Client: The target is a BEN domain-containing protein from Ixodidae: MKSRMAAGPAVVNAGAAEAGGASLKFGTTVCPAIRMVRLNSTTPSVYTQELAEMVFGNETLGRCCLRGSTAGKEALDKSTVDDIIVHVLTKFSNLTESDVRGYLRRKCNNAATALKKNGACG

The starting nanobody, numbered sequentially along its chain, is: EVQLVESGGGLVQPGGSLTLSCAASGFTVSSSNTAWYRQAPGKKRELVAAITRSGLTNYMDSVKGRFTISRDNAKNSVYLQMNSLRAEDTAVYYCARLYYDDNGERSWGQGTLVTVSS

In silico complex, binder last:
Amino acid sequence: MKSRMAAGPAVVNAGAAEAGGASLKFGTTVCPAIRMVRLNSTTPSVYTQELAEMVFGNETLGRCCLRGSTAGKEALDKSTVDDIIVHVLTKFSNLTESDVRGYLRRKCNNAATALKKNGACG
Amino acid sequence: EVQLVESGGGLVQPGGSLTLSCAASGFTVSSSNTAWYRQAPGKKRELVAAITRSGLTNYMDSVKGRFTISRDNAKNSVYLQMNSLRAEDTAVYYCARLYYDDNGERSWGQGTLVTVSS
């Protein structure tokens, strides 16, 4: 067993004490702590939608859907979605995964509507 | 069939430590999100700690620095190391797979009781 190998590669547990007050990571997207505290946290719905915008961007949210079952649309990155869901569930009480998925789905729908309006401008 | 079996609970004095274990079957912990929840009598079930498939860990504020969630992929198991236990940590602890589907339903384990009392 290699438990004593002091010089081995750093095994970084996400959210591990190594960084203390550092950036949060959602999938491969790193969000600085200062930006995280500026998210509107008045309700879980608003918080989740602003976080999703920060992590994915409105173009990706508008082109993709949560699960990828819609014809012509790809799913959002599953690992990134999972990281967002867990973060929101730890930040707010009395939520379910279904609640958070609902907020993300709403954000995707709203972003898709915005893209159609922008695409129509020509 | 997904099954989650919690163990490691018991009676411990304030300031003590316990390690909770969650043996999973029917899914692979390394490809799933798993979490520990707890529920004290008369209280709502609350998320304590989670580890995502990417290895990201999150904790509720009151346990940060005292609790550590980890997993052992070879044993298909998830653990919660609880240090510096306090009376308010007394609860039934549940291991749950978080999964991402349209109904959002979560599979609960049987739970293991942790009692922190002098």

Consultant: All structures and outcomes here are computed predictions, with no measurements behind them.

Client: The first step is Y99D+R106E, in the binder's CDR3. What happens?

Consultant: Predicted binding is about unchanged. Neither version has a reliable placement on the target, so there are no contacts to interpret. The start remains the reference, the design we mutate and compare against.

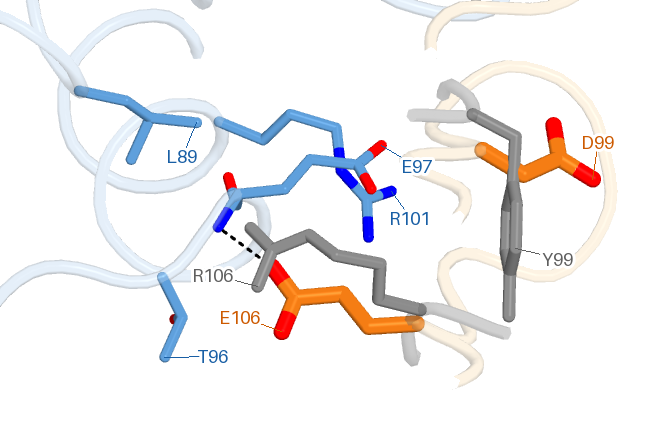
Y99D+R106E near target L89, T96, E97 and R101, with old side chains gray, new ones orange and target residues blue. These views use one predicted model apiece and draw its polar contacts as dashes; the text follows the consensus of the predictions, so the two can differ.

Client: And G55W+L98N, in CDR2 and CDR3?

Consultant: The pair is computed to be unfavorable and is dropped. Placement stays uncertain, so contacts cannot say why.

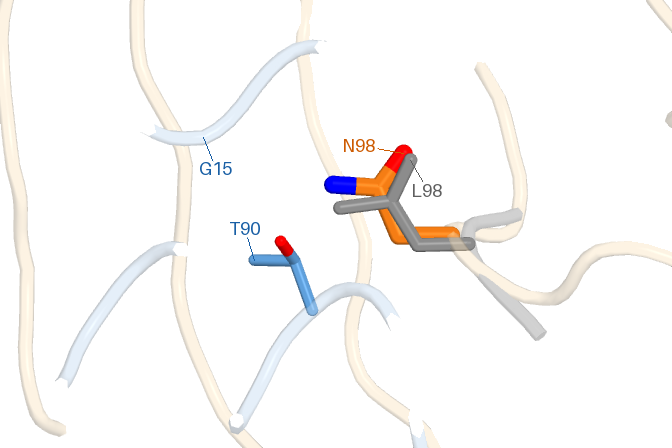
L98N near target G15 and T90, with the old binder overlaid on the new pose.

Client: What about N58R+Y99W, in the same loops?

Consultant: This is expected to be a far stronger binder and becomes the reference. A defined pose emerges: binder R58 hydrogen-bonds to target H87 and rests against L24, V86 and T90. Binder W99 hydrogen-bonds to target D82 and covers I85, V86, L89 and E97. Both combine polar bonding with burial of hydrophobic helix surface, but neither can be credited alone.

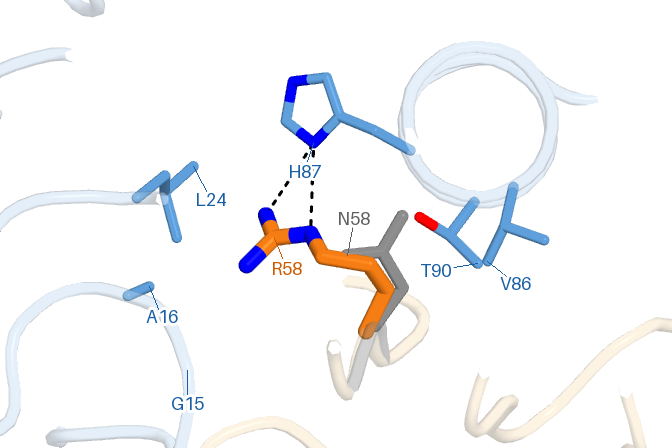
N58R near target L24, V86, H87 and T90, with the old binder overlaid on the new pose.

Client: How does L56D+Y59L fare in CDR2?

Consultant: It is predicted to diminish binding. Binder L56 touches target D83, and binder Y59 touches target N13; their replacements only graze the surface. The pose shifts, and although binder Y37 gains a hydrogen bond to target E97, binder N33 and T52 lose theirs to target D82 and D83. A carboxylate near D83 may be repelled, though Y59L could also contribute.

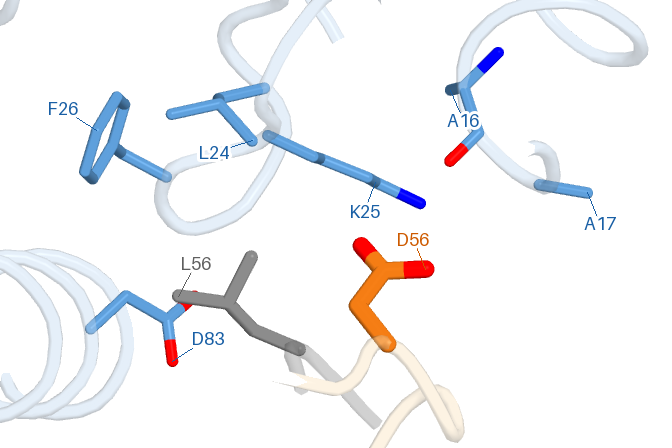
L56D near target A17, K25, F26 and D83.

Client: Does the CDR3 charge reversal E105K matter?

Consultant: It is computed to be roughly neutral and is not kept. Neither side chain makes lasting target contact. Binder W99 loses its hydrogen bond to target D82 and its contact with L89, apparently at little cost.

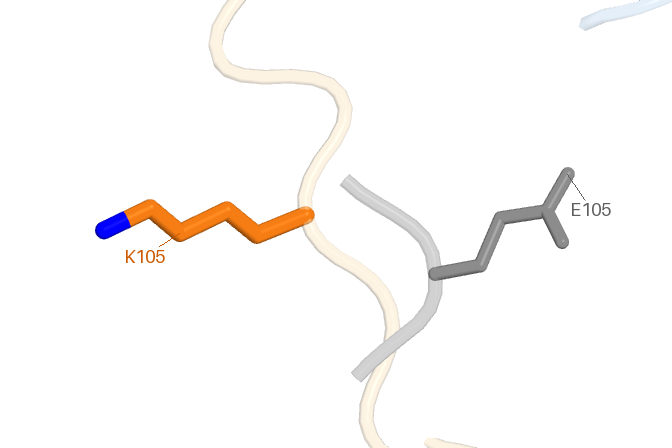
E105K, with the old binder overlaid on the new pose and no target residue close enough to draw.

Client: What about L56Y+R58N?

Consultant: Expected affinity is about the same, so the reference stands. In a shifted pose, binder Y56 lies against target F26, D83 and V86 and hydrogen-bonds to H87. Binder N58 covers less than arginine but hydrogen-bonds to target H87 and T90, while binder W99 leaves target V86. Gains and losses may cancel.

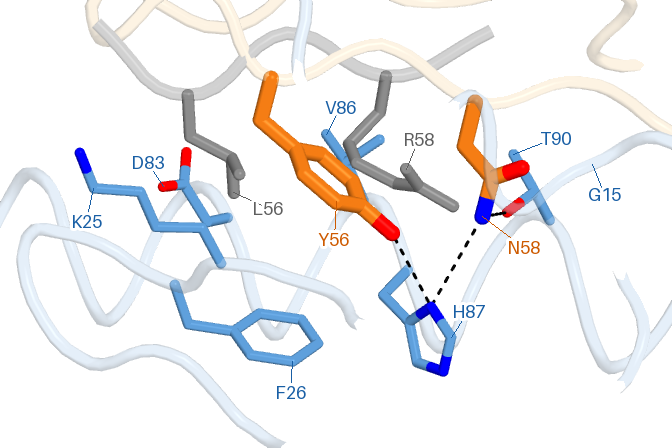
L56Y+R58N near target F26, D83, V86, H87 and T90.

Client: And R58L alone?

Consultant: It is expected to reduce affinity sharply, and the binder no longer has a dependable pose. Leucine could suit the hydrophobic target residues L24 and V86, but it cannot replace arginine's hydrogen bond to H87, which suggests that bond matters.

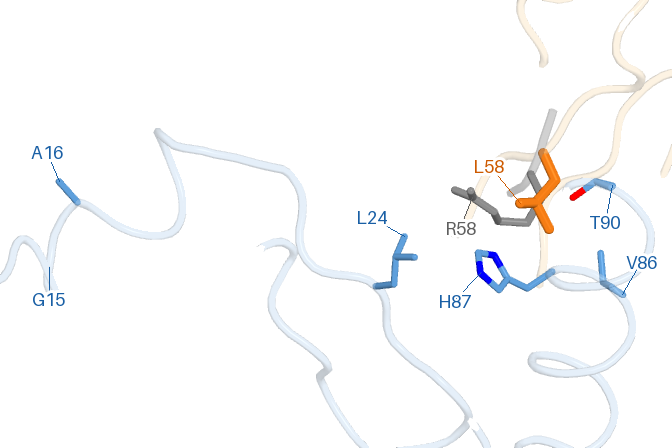
R58L near target L24, V86, H87 and T90.

Client: What if both CDR2 arginines change, as R53L+R58L?

Consultant: That is expected to be a much weaker binder, again without a settled pose. It also removes binder R53, which touches target S79 and forms a salt bridge with D82, despite the positive K78 nearby. Since R58L alone is so damaging, the effect of R53L is unclear.

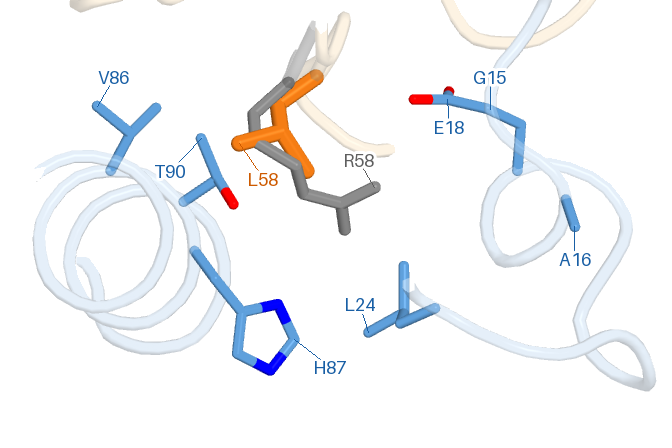
R58L near target E18, L24, V86, H87 and T90.

Client: Back in CDR3, what does W99R do?

Consultant: It is predicted to boost binding and is carried forward. Binder R99 gives up tryptophan's broad coverage, keeping contact with target E97 and adding a backbone hydrogen bond to it. As the pose shifts, binder L98 reaches target E97, binder Y100 makes a backbone hydrogen bond with target R101, and binder D102 forms a salt bridge with target R105. The benefit plausibly comes from reseating the whole loop.

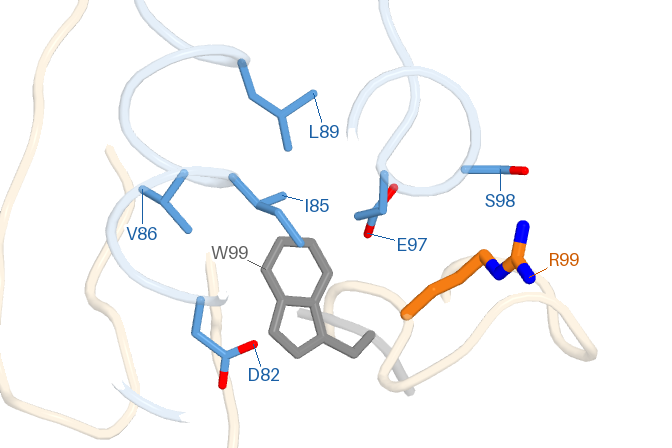
W99R near target D82, I85, V86, L89 and E97.

Client: On that reference, how about R58M?

Consultant: It is computed to be strongly unfavorable, leaving placement uncertain. Methionine is long and flexible like arginine but lacks its hydrogen-bond donors. As with leucine, the likely problem is losing the bond to target H87.

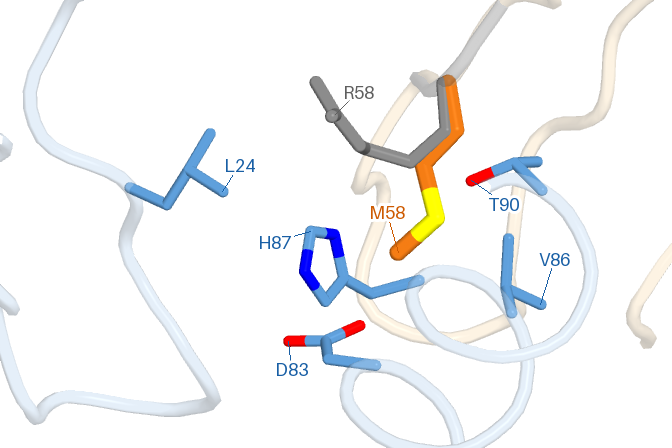
R58M near target L24, V86, H87 and T90, with the variant overlaid on the earlier pose.

Client: And L98Y+Y100Q, in CDR3?

Consultant: The pair is expected to reduce affinity greatly. The binder sits differently, with Y98 against target T90 instead of E97. Binder Y100's contacts with target K78 and R101 disappear, and the glutamine only skims the target's N94 to T96 loop. Either mutation could be responsible.

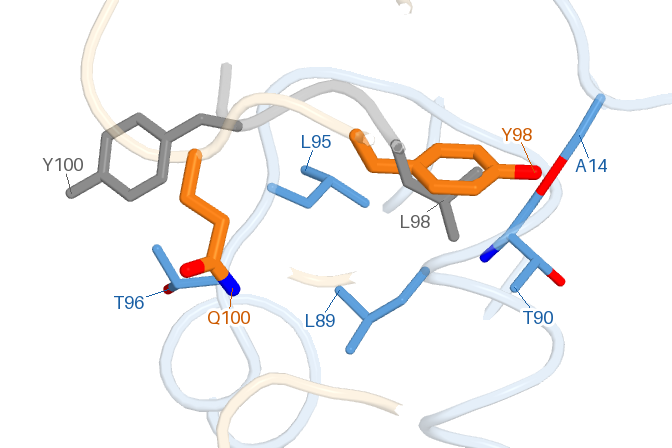
L98Y+Y100Q near target L89, T90, L95 and T96, with the old binder overlaid on the new pose.

Client: What does N33Q do in CDR1?

Consultant: It is predicted to diminish binding severely. Binder N33 hydrogen-bonds to target D82 and nestles against V86. Glutamine instead meets target L89 and the L95 backbone, in a different pose. The amide is the same, so the extra length probably does not fit the original site.

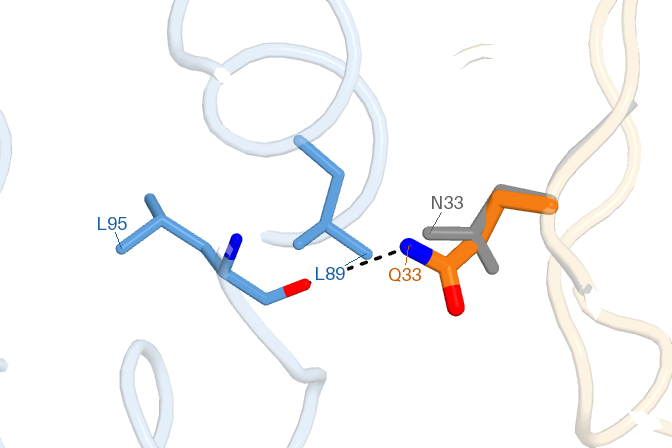
N33Q near target L89 and L95, with the old binder overlaid on the new pose.

Client: How does R58N+Y100E fare?

Consultant: It is expected to enhance affinity and becomes the reference. Binder N58 preserves the hydrogen bond to target H87 and contact with T90. Binder E100 keeps the backbone bond with target R101 and adds a backbone bond and a salt bridge with K78, which may outweigh repulsion from nearby D82. Binder L56 also gains target F26, while binder L98 leaves target E97. This step does not separate the mutations' contributions.

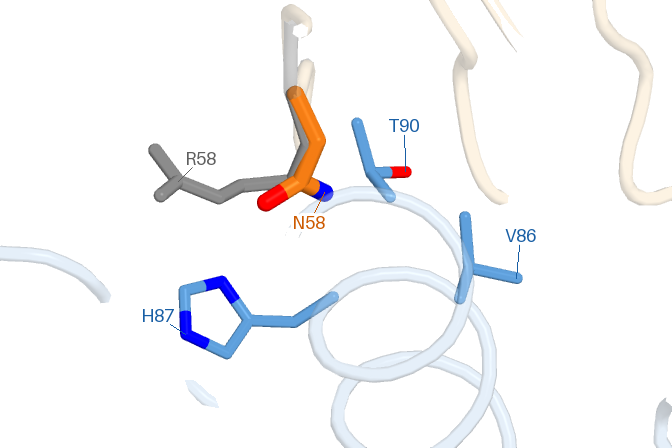
R58N near target V86, H87 and T90, with the old binder overlaid on the new pose.

Client: What about A50Y+R106Y, in CDR2 and CDR3?

Consultant: This is expected to be a far weaker binder, with no trustworthy pose. Binder A50 just brushes target V86 and T90, where tyrosine may lack room, and replacing binder R106 removes a salt bridge with target E97. Either could explain it.

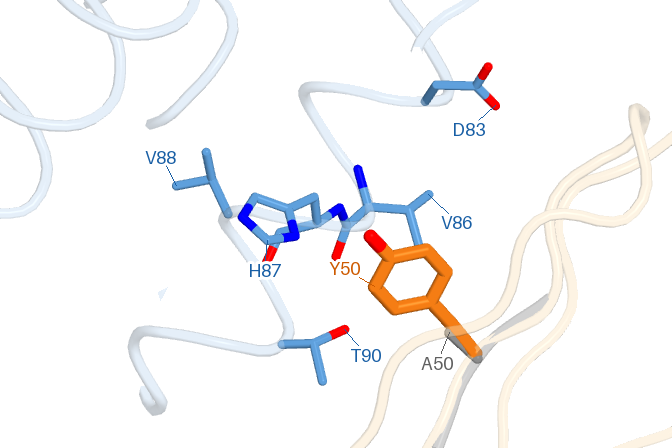
A50Y near target D83, V86, H87 and T90, with the variant overlaid on the earlier pose.

Client: And L56F+E100Q?

Consultant: Together they are computed to be highly unfavorable. Binder F56 adds target V86 and H87 to leucine's contacts, but neutral Q100 loses the salt bridge and backbone bonds, hardly reaching target K78 or R101. Elsewhere, binder A50, T52 and N58 gain contacts while N33 and R53 lose some. Extra CDR2 contact seemingly cannot replace the CDR3 attachment, though neither mutation is isolated.

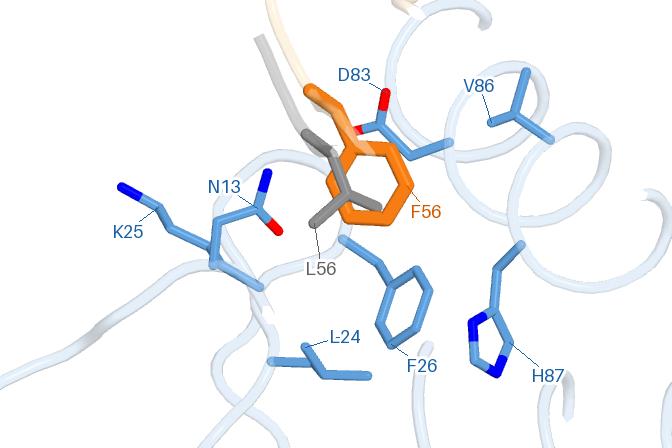
L56F near target F26, D83, V86 and H87.

Client: What happens with T52N+L56I, in CDR2?

Consultant: It is predicted to diminish binding greatly, and the pose becomes unreliable. Binder T52 hydrogen-bonds to target D83 and touches V86, while binder L56 lies against target F26 and D83. The replacements are chemically similar, so shape may matter at either position.

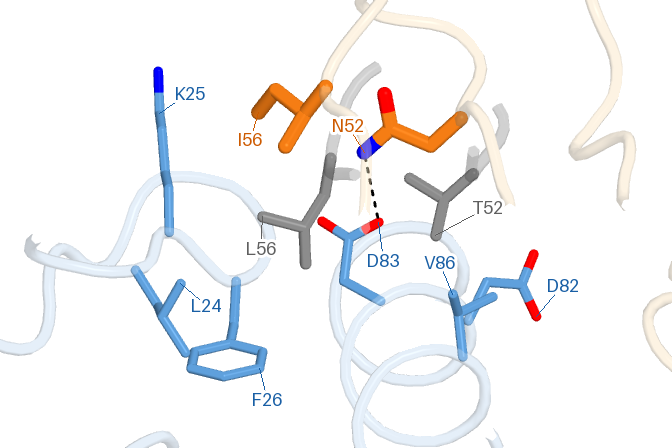
T52N+L56I near target F26, D82, D83 and V86.

Client: And T52M?

Consultant: It is expected to reduce affinity steeply. Methionine touches target D82 and V86 but has no hydroxyl for D83. The pose shifts, loosening binder N33 from target D82 and V86, and binder R53 from target S79. Threonine's compact shape and hydrogen bond probably hold this region in register.

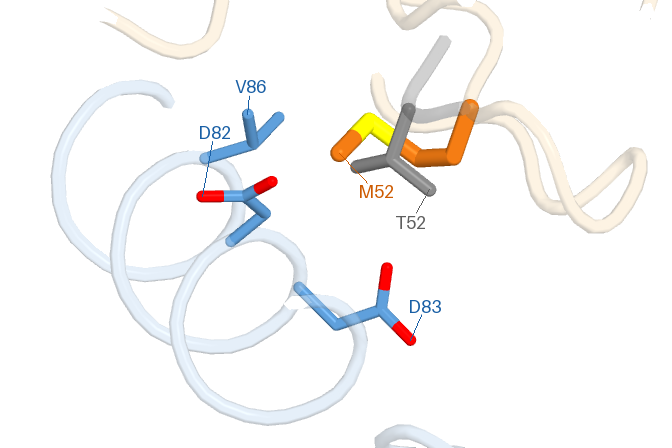
T52M near target D82, D83 and V86.

Client: Which design comes out best overall?

Consultant: The reference reached with R58N+Y100E, which is expected to be a far stronger binder than the start. Position 58 is back to asparagine, so the net change is Y99R+Y100E: EVQLVESGGGLVQPGGSLTLSCAASGFTVSSSNTAWYRQAPGKKRELVAAITRSGLTNYMDSVKGRFTISRDNAKNSVYLQMNSLRAEDTAVYYCARLREDDNGERSWGQGTLVTVSS

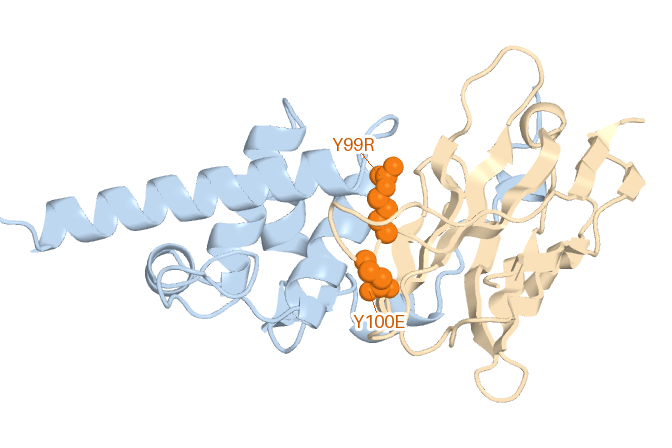
The final complex, with the target pale blue, the binder pale orange and side chains that differ from the start as orange spheres.

Client: So what does this target want from a binder?

Consultant: The predictions favor closely fitting polar side chains along the target helix from K78 to T90: binder N33 for target D82, the hydroxyls of binder T52 and S54 for target D83, and asparagine or arginine at binder 58 for target H87. Binder leucines 47, 56 and 98 cover the target's hydrophobic L89, F26 and V86, respectively.

They also favor complementary charges. Binder R53 pairs with target D82, binder R99 and R106 with target E97, binder E100 with target K78, and binder D102 with target R67, R101 and R105.

They disfavor lengthening binder N33, methionine at 52, and leucine or methionine at 58. Tyrosine at 50 or 106, aspartate at 56 and glutamine at 100 also look risky, though that evidence comes only from paired mutations.